Mutations in a minibinder against a YHS domain-containing protein

Target, a YHS domain-containing protein from Pseudomonadota (possibly one domain of it): MTLTRRRAIAIALASMTAGFPVLAEELISTDSSNLALSGYDPVAYFTQSKPVEGSPDINLEWQGANWQFASPEHRAMFADNPDKYAPRYGGFCAGGMSLGRKTVVDPEAWMIVDGKLFMGGSHGAIAYMEKDTDEKIAKADKNWETLGVTN

Starting minibinder, 93 residues: SKEKRILKKGVNDFERLFIKELGDEFTYEEQQHLKAIAKEVHKKFGKNFGKKSLKELRKFLKEKAKSFKNKKQKKVFKRLSRKLIRKLAKKLA

A model of the two together, with the target as the first chain:
């Protein structure tokens, strides 16, 4: 079932008030500090083709998560077009998503396909995605309709 | 405060390293368990964090290690907890 952000939030709150875990409500994979991508700069994958840690002093809230950047310039680029630079599937592992599950990621395990950033839980997960890539992306896109909340 | 920032950075690094060491088989549900423990650390120790907090934090983490049923996860949690305490002690010195 595809949920709006508002409905996903309401379902999450209802689950918490009933003492049950929040179901399928996490849009962005975050740590205990609500930090996306372990604080790595999502823009740097595009501009520098490598994982680069952001600074806690250069940040932006987007989709309920805190994002950090290596420069104010990268923060501005992200703010202008977050859908371009944000990792697909909320920053959950693309390999896991193709298999129908949410898996957390290693910011060092990444790939860009057709101008879109995909993360992996390991380099092995990225290697998995590099075979039959289009088919696996299509499966991940379909599974994300169920496991994610899209606007 | 500087001490609260030191704790936050240490805990964030602890979470990242835990994920990296356990690799592909560390499930979302297991990560949520780790995340909940880390949130408790921020709650219980974040306000007045300092050198005097370290003994209690170490005891807290040792007790939380018991909540991991997976033997490998428990071992990694214990080792990374000791590393966290050592790093925090250095930064607070």
């Amino acid at each position: 079932m595809t949920l709006t952000r508002r409905r996903a939030i309401a379902i999450a709150l209802a689950s918490m008030t009933a003492g049950f875990p929040v179901l399928a409500e996490e849009l962005i994979s975050t740590d205990s500090s609500n930090l996306a991508l372990s604080g790595y700069d999502p823009v740097a994958y595009f501009t520098q083709s490598k994982p680069v840690e952001g600074s806690p002093d250069i940040n932006l809230e987007w989709q309920g998560a805190n994002w950090q950047f290596a420069s104010p310039e990268h923060r501005a680029m992200f703010a202008d077009n977050p859908d371009k630079y944000a990792p697909r599937y909320g920053g959950f592992c693309a390999g896991g998503m193709s298999l129908g599950r949410k898996t957390v990621v290693d910011p060092e395990a990444w790939m860009i396909v057709d101008g879109k950033l995909f993360m992996g839980g390991s380099h092995g997960a990225i290697a998995y995605m590099e075979k039959d890539t289009d088919e696996k992306i299509a499966k991940a896109d379909k599974n994300w309709e169920t496991l994610g909340v899209t606007n | 405060s500087k001490e609260k920032r030191i704790l936050k950075k240490g805990v964030n690094d602890f979470e990242r390293l835990f994920i990296k060491e356990l690799g592909d088989e560390f499930t979302y549900e297991e990560q949520q368990h780790l995340k909940a423990i880390a949130k408790e650390v921020h709650k219980k120790f974040g306000k007045n964090f300092g050198k005097k907090s370290l003994k209690e934090l170490r005891k807290f983490l040792k007790e939380k290690a018991k909540s991991f049923k997976n033997k490998k996860q428990k071992k990694v949690f214990k080792r990374l907890s000791r590393k966290l305490i050592r790093k925090l002690a250095k930064k607070l010195a």

The site lay almost entirely on loops of the target. Binder N12 and E15 in helix 1, with K35, K39 and H42 in helix 2, gathered around the polar target stretch from T30 to S33. Binder I19, Y28 and Q31 covered a patch formed by target F92, K102 and V104, while binder K35 and K20 made salt bridges with target E26 and D106, respectively.

All structures and effects described here were computed, and none was measured in an experiment. Each design was made from the best one so far, called the template.

Design 1 changed V to N at position 11 and E to T at position 15, both in helix 1. Predicted affinity decreased sharply. Binder V11 had only grazed target S32, whereas E15 had hydrogen-bonded to its side chain and backbone. The mutant could not be placed reliably on the target. Loss of those bonds was a plausible cause, although the two mutations were not separated.

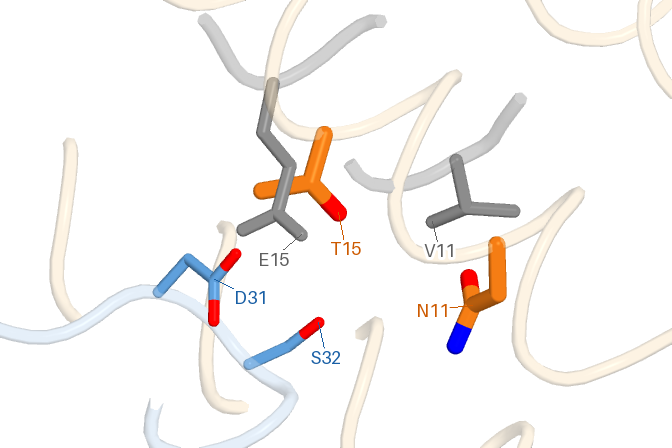
E to T at position 15 and V to N at position 11 near target D31 and S32, with old side chains gray, new ones orange and target residues blue. Here and below, any dashes link polar atoms that lie close in one sampled model; a bond that most other predictions lack is treated as absent in the text.

Design 2 combined E to Y at position 15 with K to R at position 39, and was predicted to destabilize the complex greatly. Both original residues had rested against target S32, and no dependable binding mode emerged without them. Arginine kept the charge of lysine, so the bulky tyrosine seemed the likelier problem.

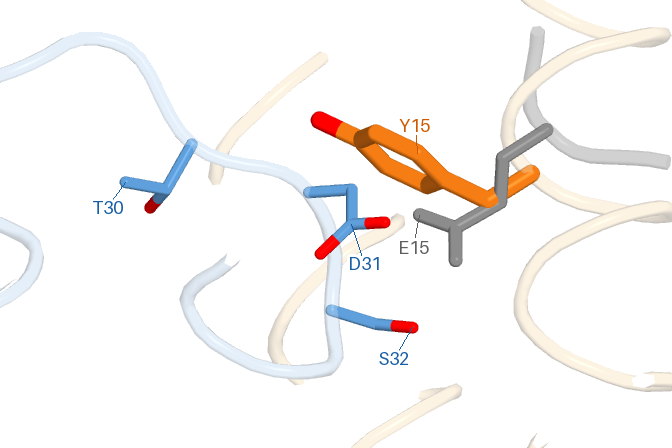
E to Y at position 15, with target T30, D31 and S32.

Design 3 carried N to Q at position 12 and E to S at position 15. A large decrease in predicted affinity followed. In the template, binder N12 and E15 hydrogen-bonded to target S33 and S32, respectively. Lengthening one side chain and shortening the other may have spoiled that spacing, but the new pose was too uncertain to tell.

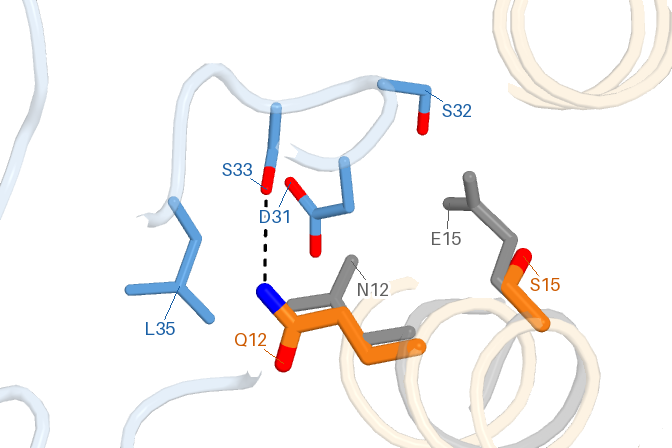
N to Q at position 12 and E to S at position 15, with target D31, S32, S33 and L35.

Design 4 changed F to Q at position 26, in the loop between helices 1 and 2, and predicted affinity increased. The phenylalanine had only brushed target T103 and V104, and the glutamine made no lasting contact. Elsewhere, binder Q31 gained a hydrogen bond to the backbone of target V104, and binder E15 settled against target D31. Removing the ring may have let the helices sit better. This design became the template.

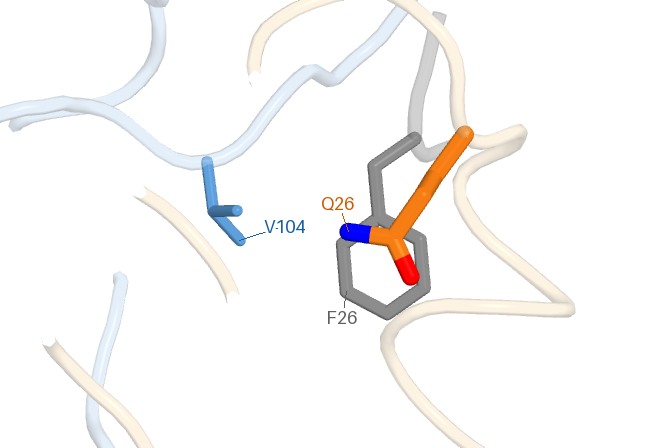
F to Q at position 26, beside target V104.

Design 5, R to K at position 58 in helix 3, left predicted affinity essentially unchanged. Neither side chain engaged the target consistently, and the positive charge was conserved. The template kept R58.

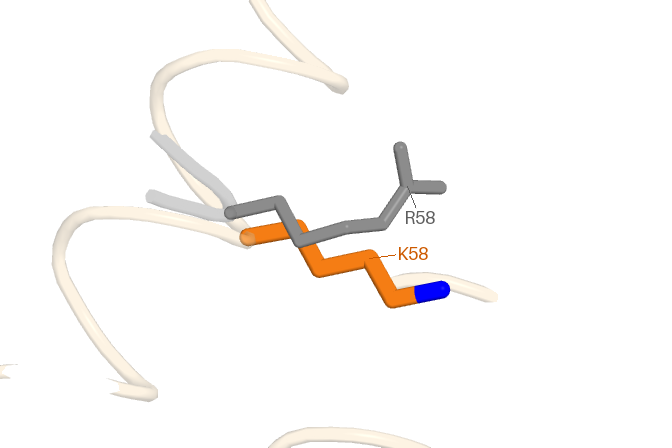
R to K at position 58, with no target residue near enough to draw.

Design 6 changed only E to Q at position 15. It was predicted to destabilize the complex severely. Binder E15 lay close to the like charge of target D31, so a neutral amide of similar size might have been expected to help. Instead, no reliable pose remained, suggesting that the carboxylate's hydrogen bonds with target S32 outweighed any repulsion.

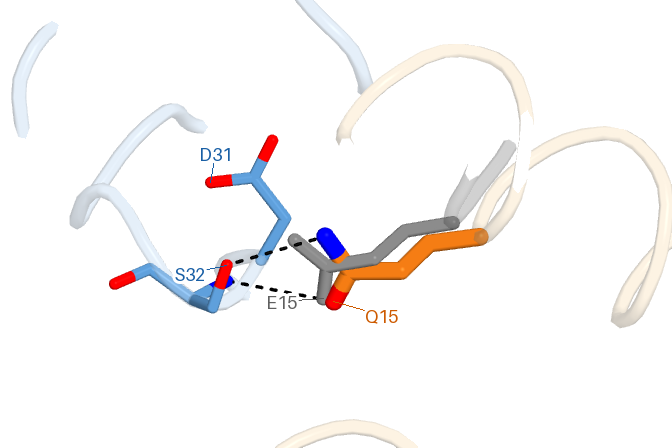
E to Q at position 15, next to target D31 and S32.

With design 7, E to F at position 15, predicted affinity fell steeply. A phenyl ring could not replace the glutamate's hydrogen bonds to target S32 and probably suited this polar loop poorly. The mutant's own contacts could not be established.

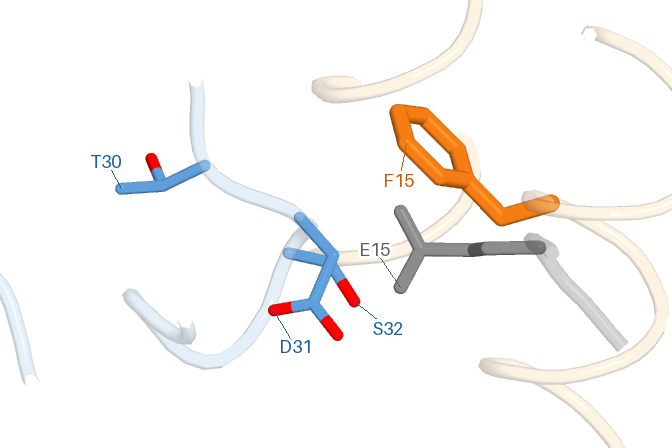
E to F at position 15, alongside target T30, D31 and S32.

Design 8 paired E to D at position 15 with Y to F at position 28 in helix 2. The pair was predicted to destabilize the complex strongly. Binder Y28 had hydrogen-bonded to target E26 while lying against target F92 and K102. Phenylalanine lacked the hydroxyl for that bond, and the shorter aspartate may have failed to reach target S32. The binder had no well-defined placement, and either mutation could have been responsible.

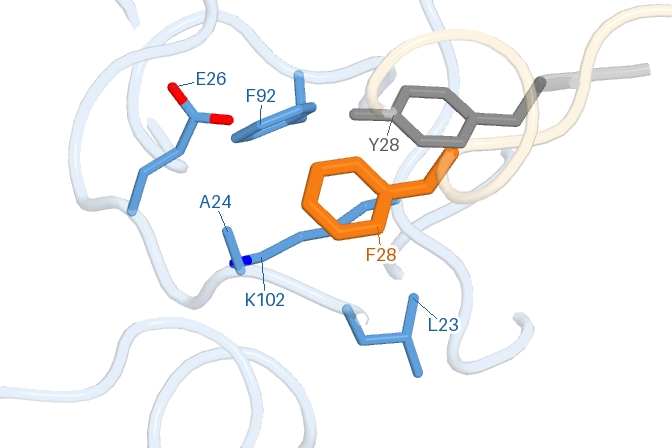
Y to F at position 28, among target L23, A24, E26, F92 and K102.

Design 9 changed N to E at position 48 and made no appreciable difference to predicted affinity. This binder loop position had no persistent target contact before or after, which probably explained its tolerance of the added charge. The mutation was not retained.

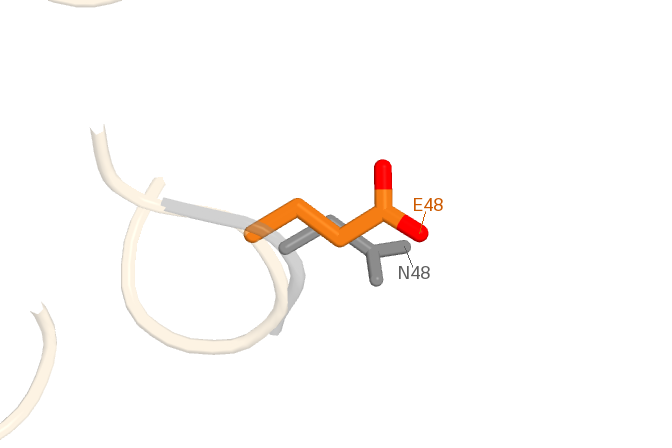
N to E at position 48, too far from the target for any of its residues to appear.

Design 10 introduced E to S at position 15 alone, and predicted affinity decreased greatly. No trustworthy pose was obtained. Serine could form hydrogen bonds, but presumably lacked the reach and charge that glutamate offered target S32. This mutation could therefore have accounted for the loss in design 3 without any change at position 12.

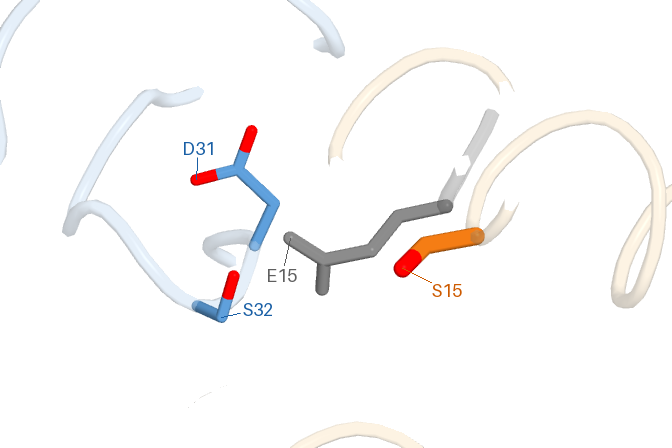
E to S at position 15, near target D31 and S32.

Design 11, K to Q at position 39 in helix 2, was predicted neither to stabilize nor to destabilize the complex noticeably. Glutamine leaned on target S32 as lysine had, so the positive charge appeared dispensable. The template stayed as it was.

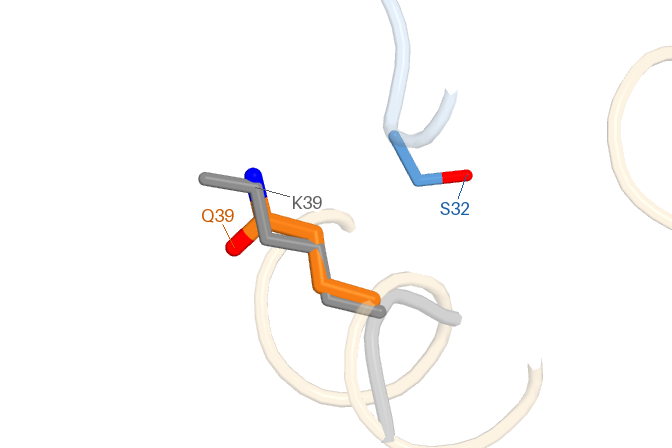
K to Q at position 39, beside target S32.

Design 12 changed K to S at position 35, also in helix 2. The decrease in predicted affinity was large. The lysine had formed a salt bridge with target E26, hydrogen-bonded to the side chain and backbone of target T30, and lain along target D31 and S32. A short, neutral serine was unlikely to span that network, and the binder no longer adopted a clear position.

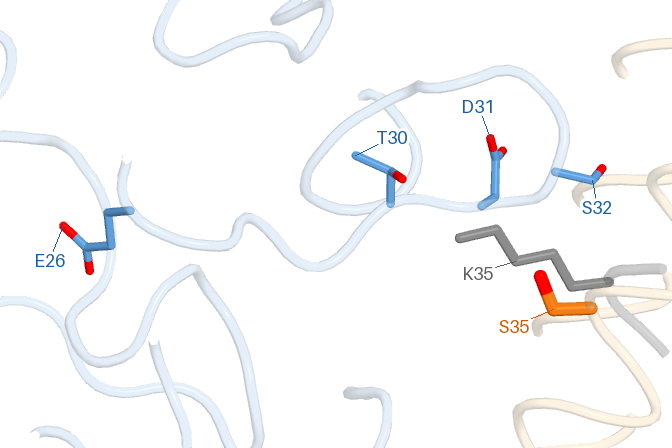
K to S at position 35, with target E26, T30, D31 and S32.

Design 13 combined I to R at position 19 in helix 1 with S to D at position 53 in helix 3. Predicted affinity decreased. Arginine still touched target V104, as isoleucine had, while position 53 stayed out of steady contact. A charged side chain was plausibly a poorer partner for valine, but the contacts did not settle the cause.

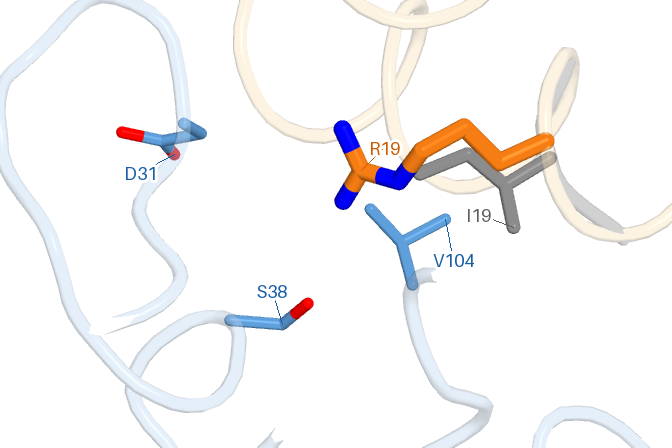
I to R at position 19, with the old binder laid onto the new pose beside target D31, S38 and V104.

Design 14 made two mutations in helix 2, Q to R at position 31 and H to S at position 42, and was predicted to destabilize the complex heavily. Binder Q31 had rested on target V104 and hydrogen-bonded to its backbone, while binder H42 had touched and hydrogen-bonded to target S32. Both parts of the site may have been disturbed, but the new arrangement was uncertain and neither mutation was tested alone.

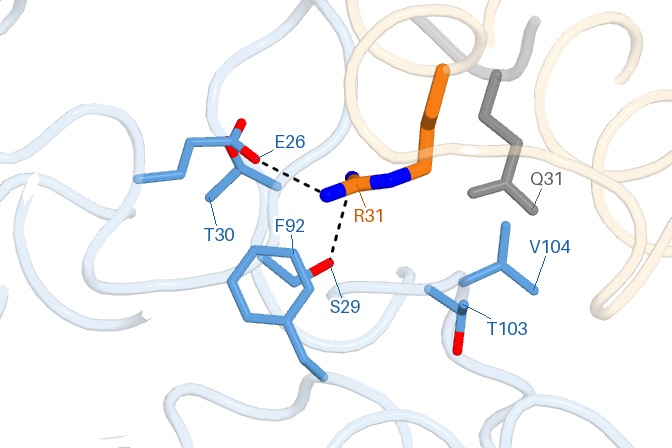
Q to R at position 31, amid target E26, S29, T30, F92, T103 and V104.

Design 15 changed A to M at position 38 in helix 2, which was predicted to stabilize the complex. Both residues made only marginal contact with target S32, so the contacts did not explain the gain. M38 joined Q26 in the template.

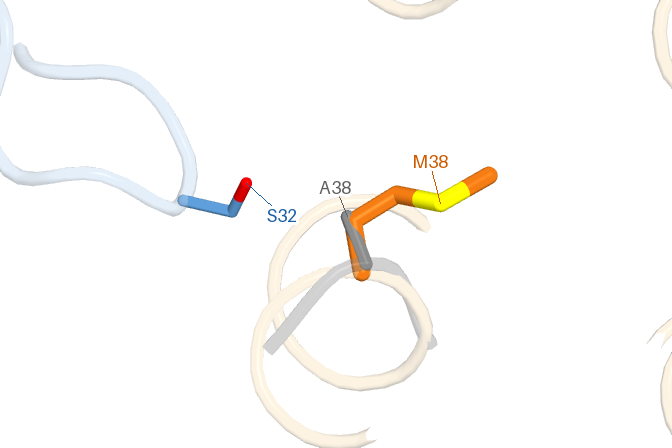
A to M at position 38, near target S32.

Design 16 paired N to L at position 12 with K to Q at position 39, and predicted affinity increased. Position 12 traded its hydrogen bond to target S33 for packing against target L35 and S38, while binder Q39 stayed against target S32. Binder R16 gained a salt bridge with target E53 and a hydrogen bond to the backbone of target S38, and binder H42 gained one to target S33. Binder E15 lost its packing but kept its hydrogen bonds. Since Q39 alone had been neutral on an earlier template, the nonpolar leucine was the likelier contributor, though it was never isolated. Both mutations were kept.

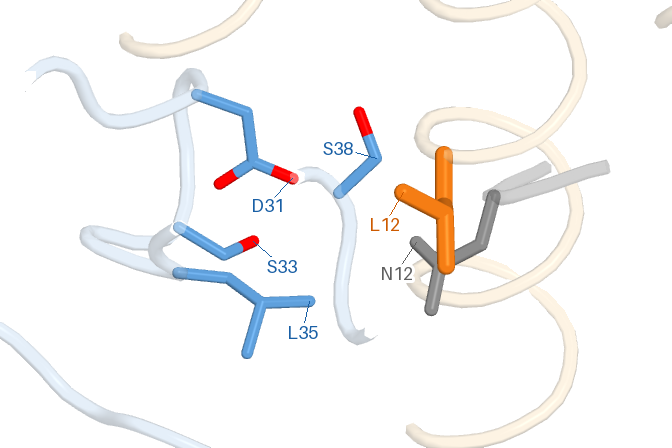
N to L at position 12, with target D31, S33, L35 and S38.

Design 16 was the best overall, carrying L12, Q26, M38 and Q39. Its interface was modelled with confidence, and its predicted affinity was far above that of the starting binder.

Its sequence: SKEKRILKKGVLDFERLFIKELGDEQTYEEQQHLKAIMQEVHKKFGKNFGKKSLKELRKFLKEKAKSFKNKKQKKVFKRLSRKLIRKLAKKLA

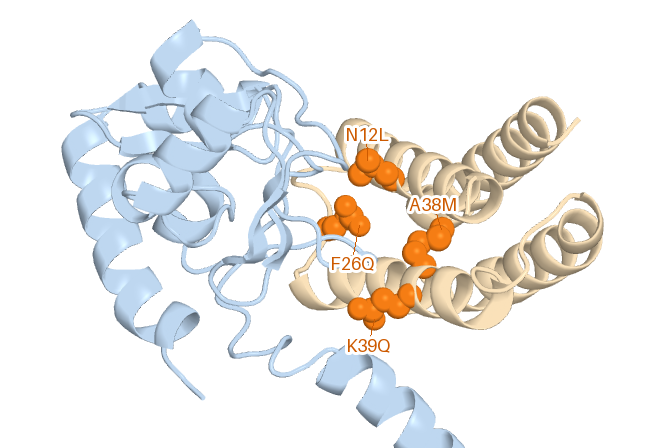
The whole final complex, with the target pale blue, the binder pale orange and side chains that differ from the start as orange spheres.

The predictions favored a binder that held the target's T30 to S33 loop with long, charged side chains: glutamate at position 15 to hydrogen-bond with target S32, and lysine at position 35 to link target E26 and T30. They also favored keeping binder Y28, Q31 and H42 for combined hydrogen bonding and packing, and nonpolar I19 against target V104, although these were changed only in double mutants. Binder R16 and K20 supplied salt bridges in the best model but were never varied.

Predicted gains came from around this core, with glutamine in place of phenylalanine at binder position 26, methionine at 38 and probably leucine at 12 beside target L35. Positions 39, 48 and 58 tolerated the single mutations tried. The predictions argued against shortening binder K35 to serine and, most consistently, against replacing binder E15, however unfavorable its closeness to target D31 looked.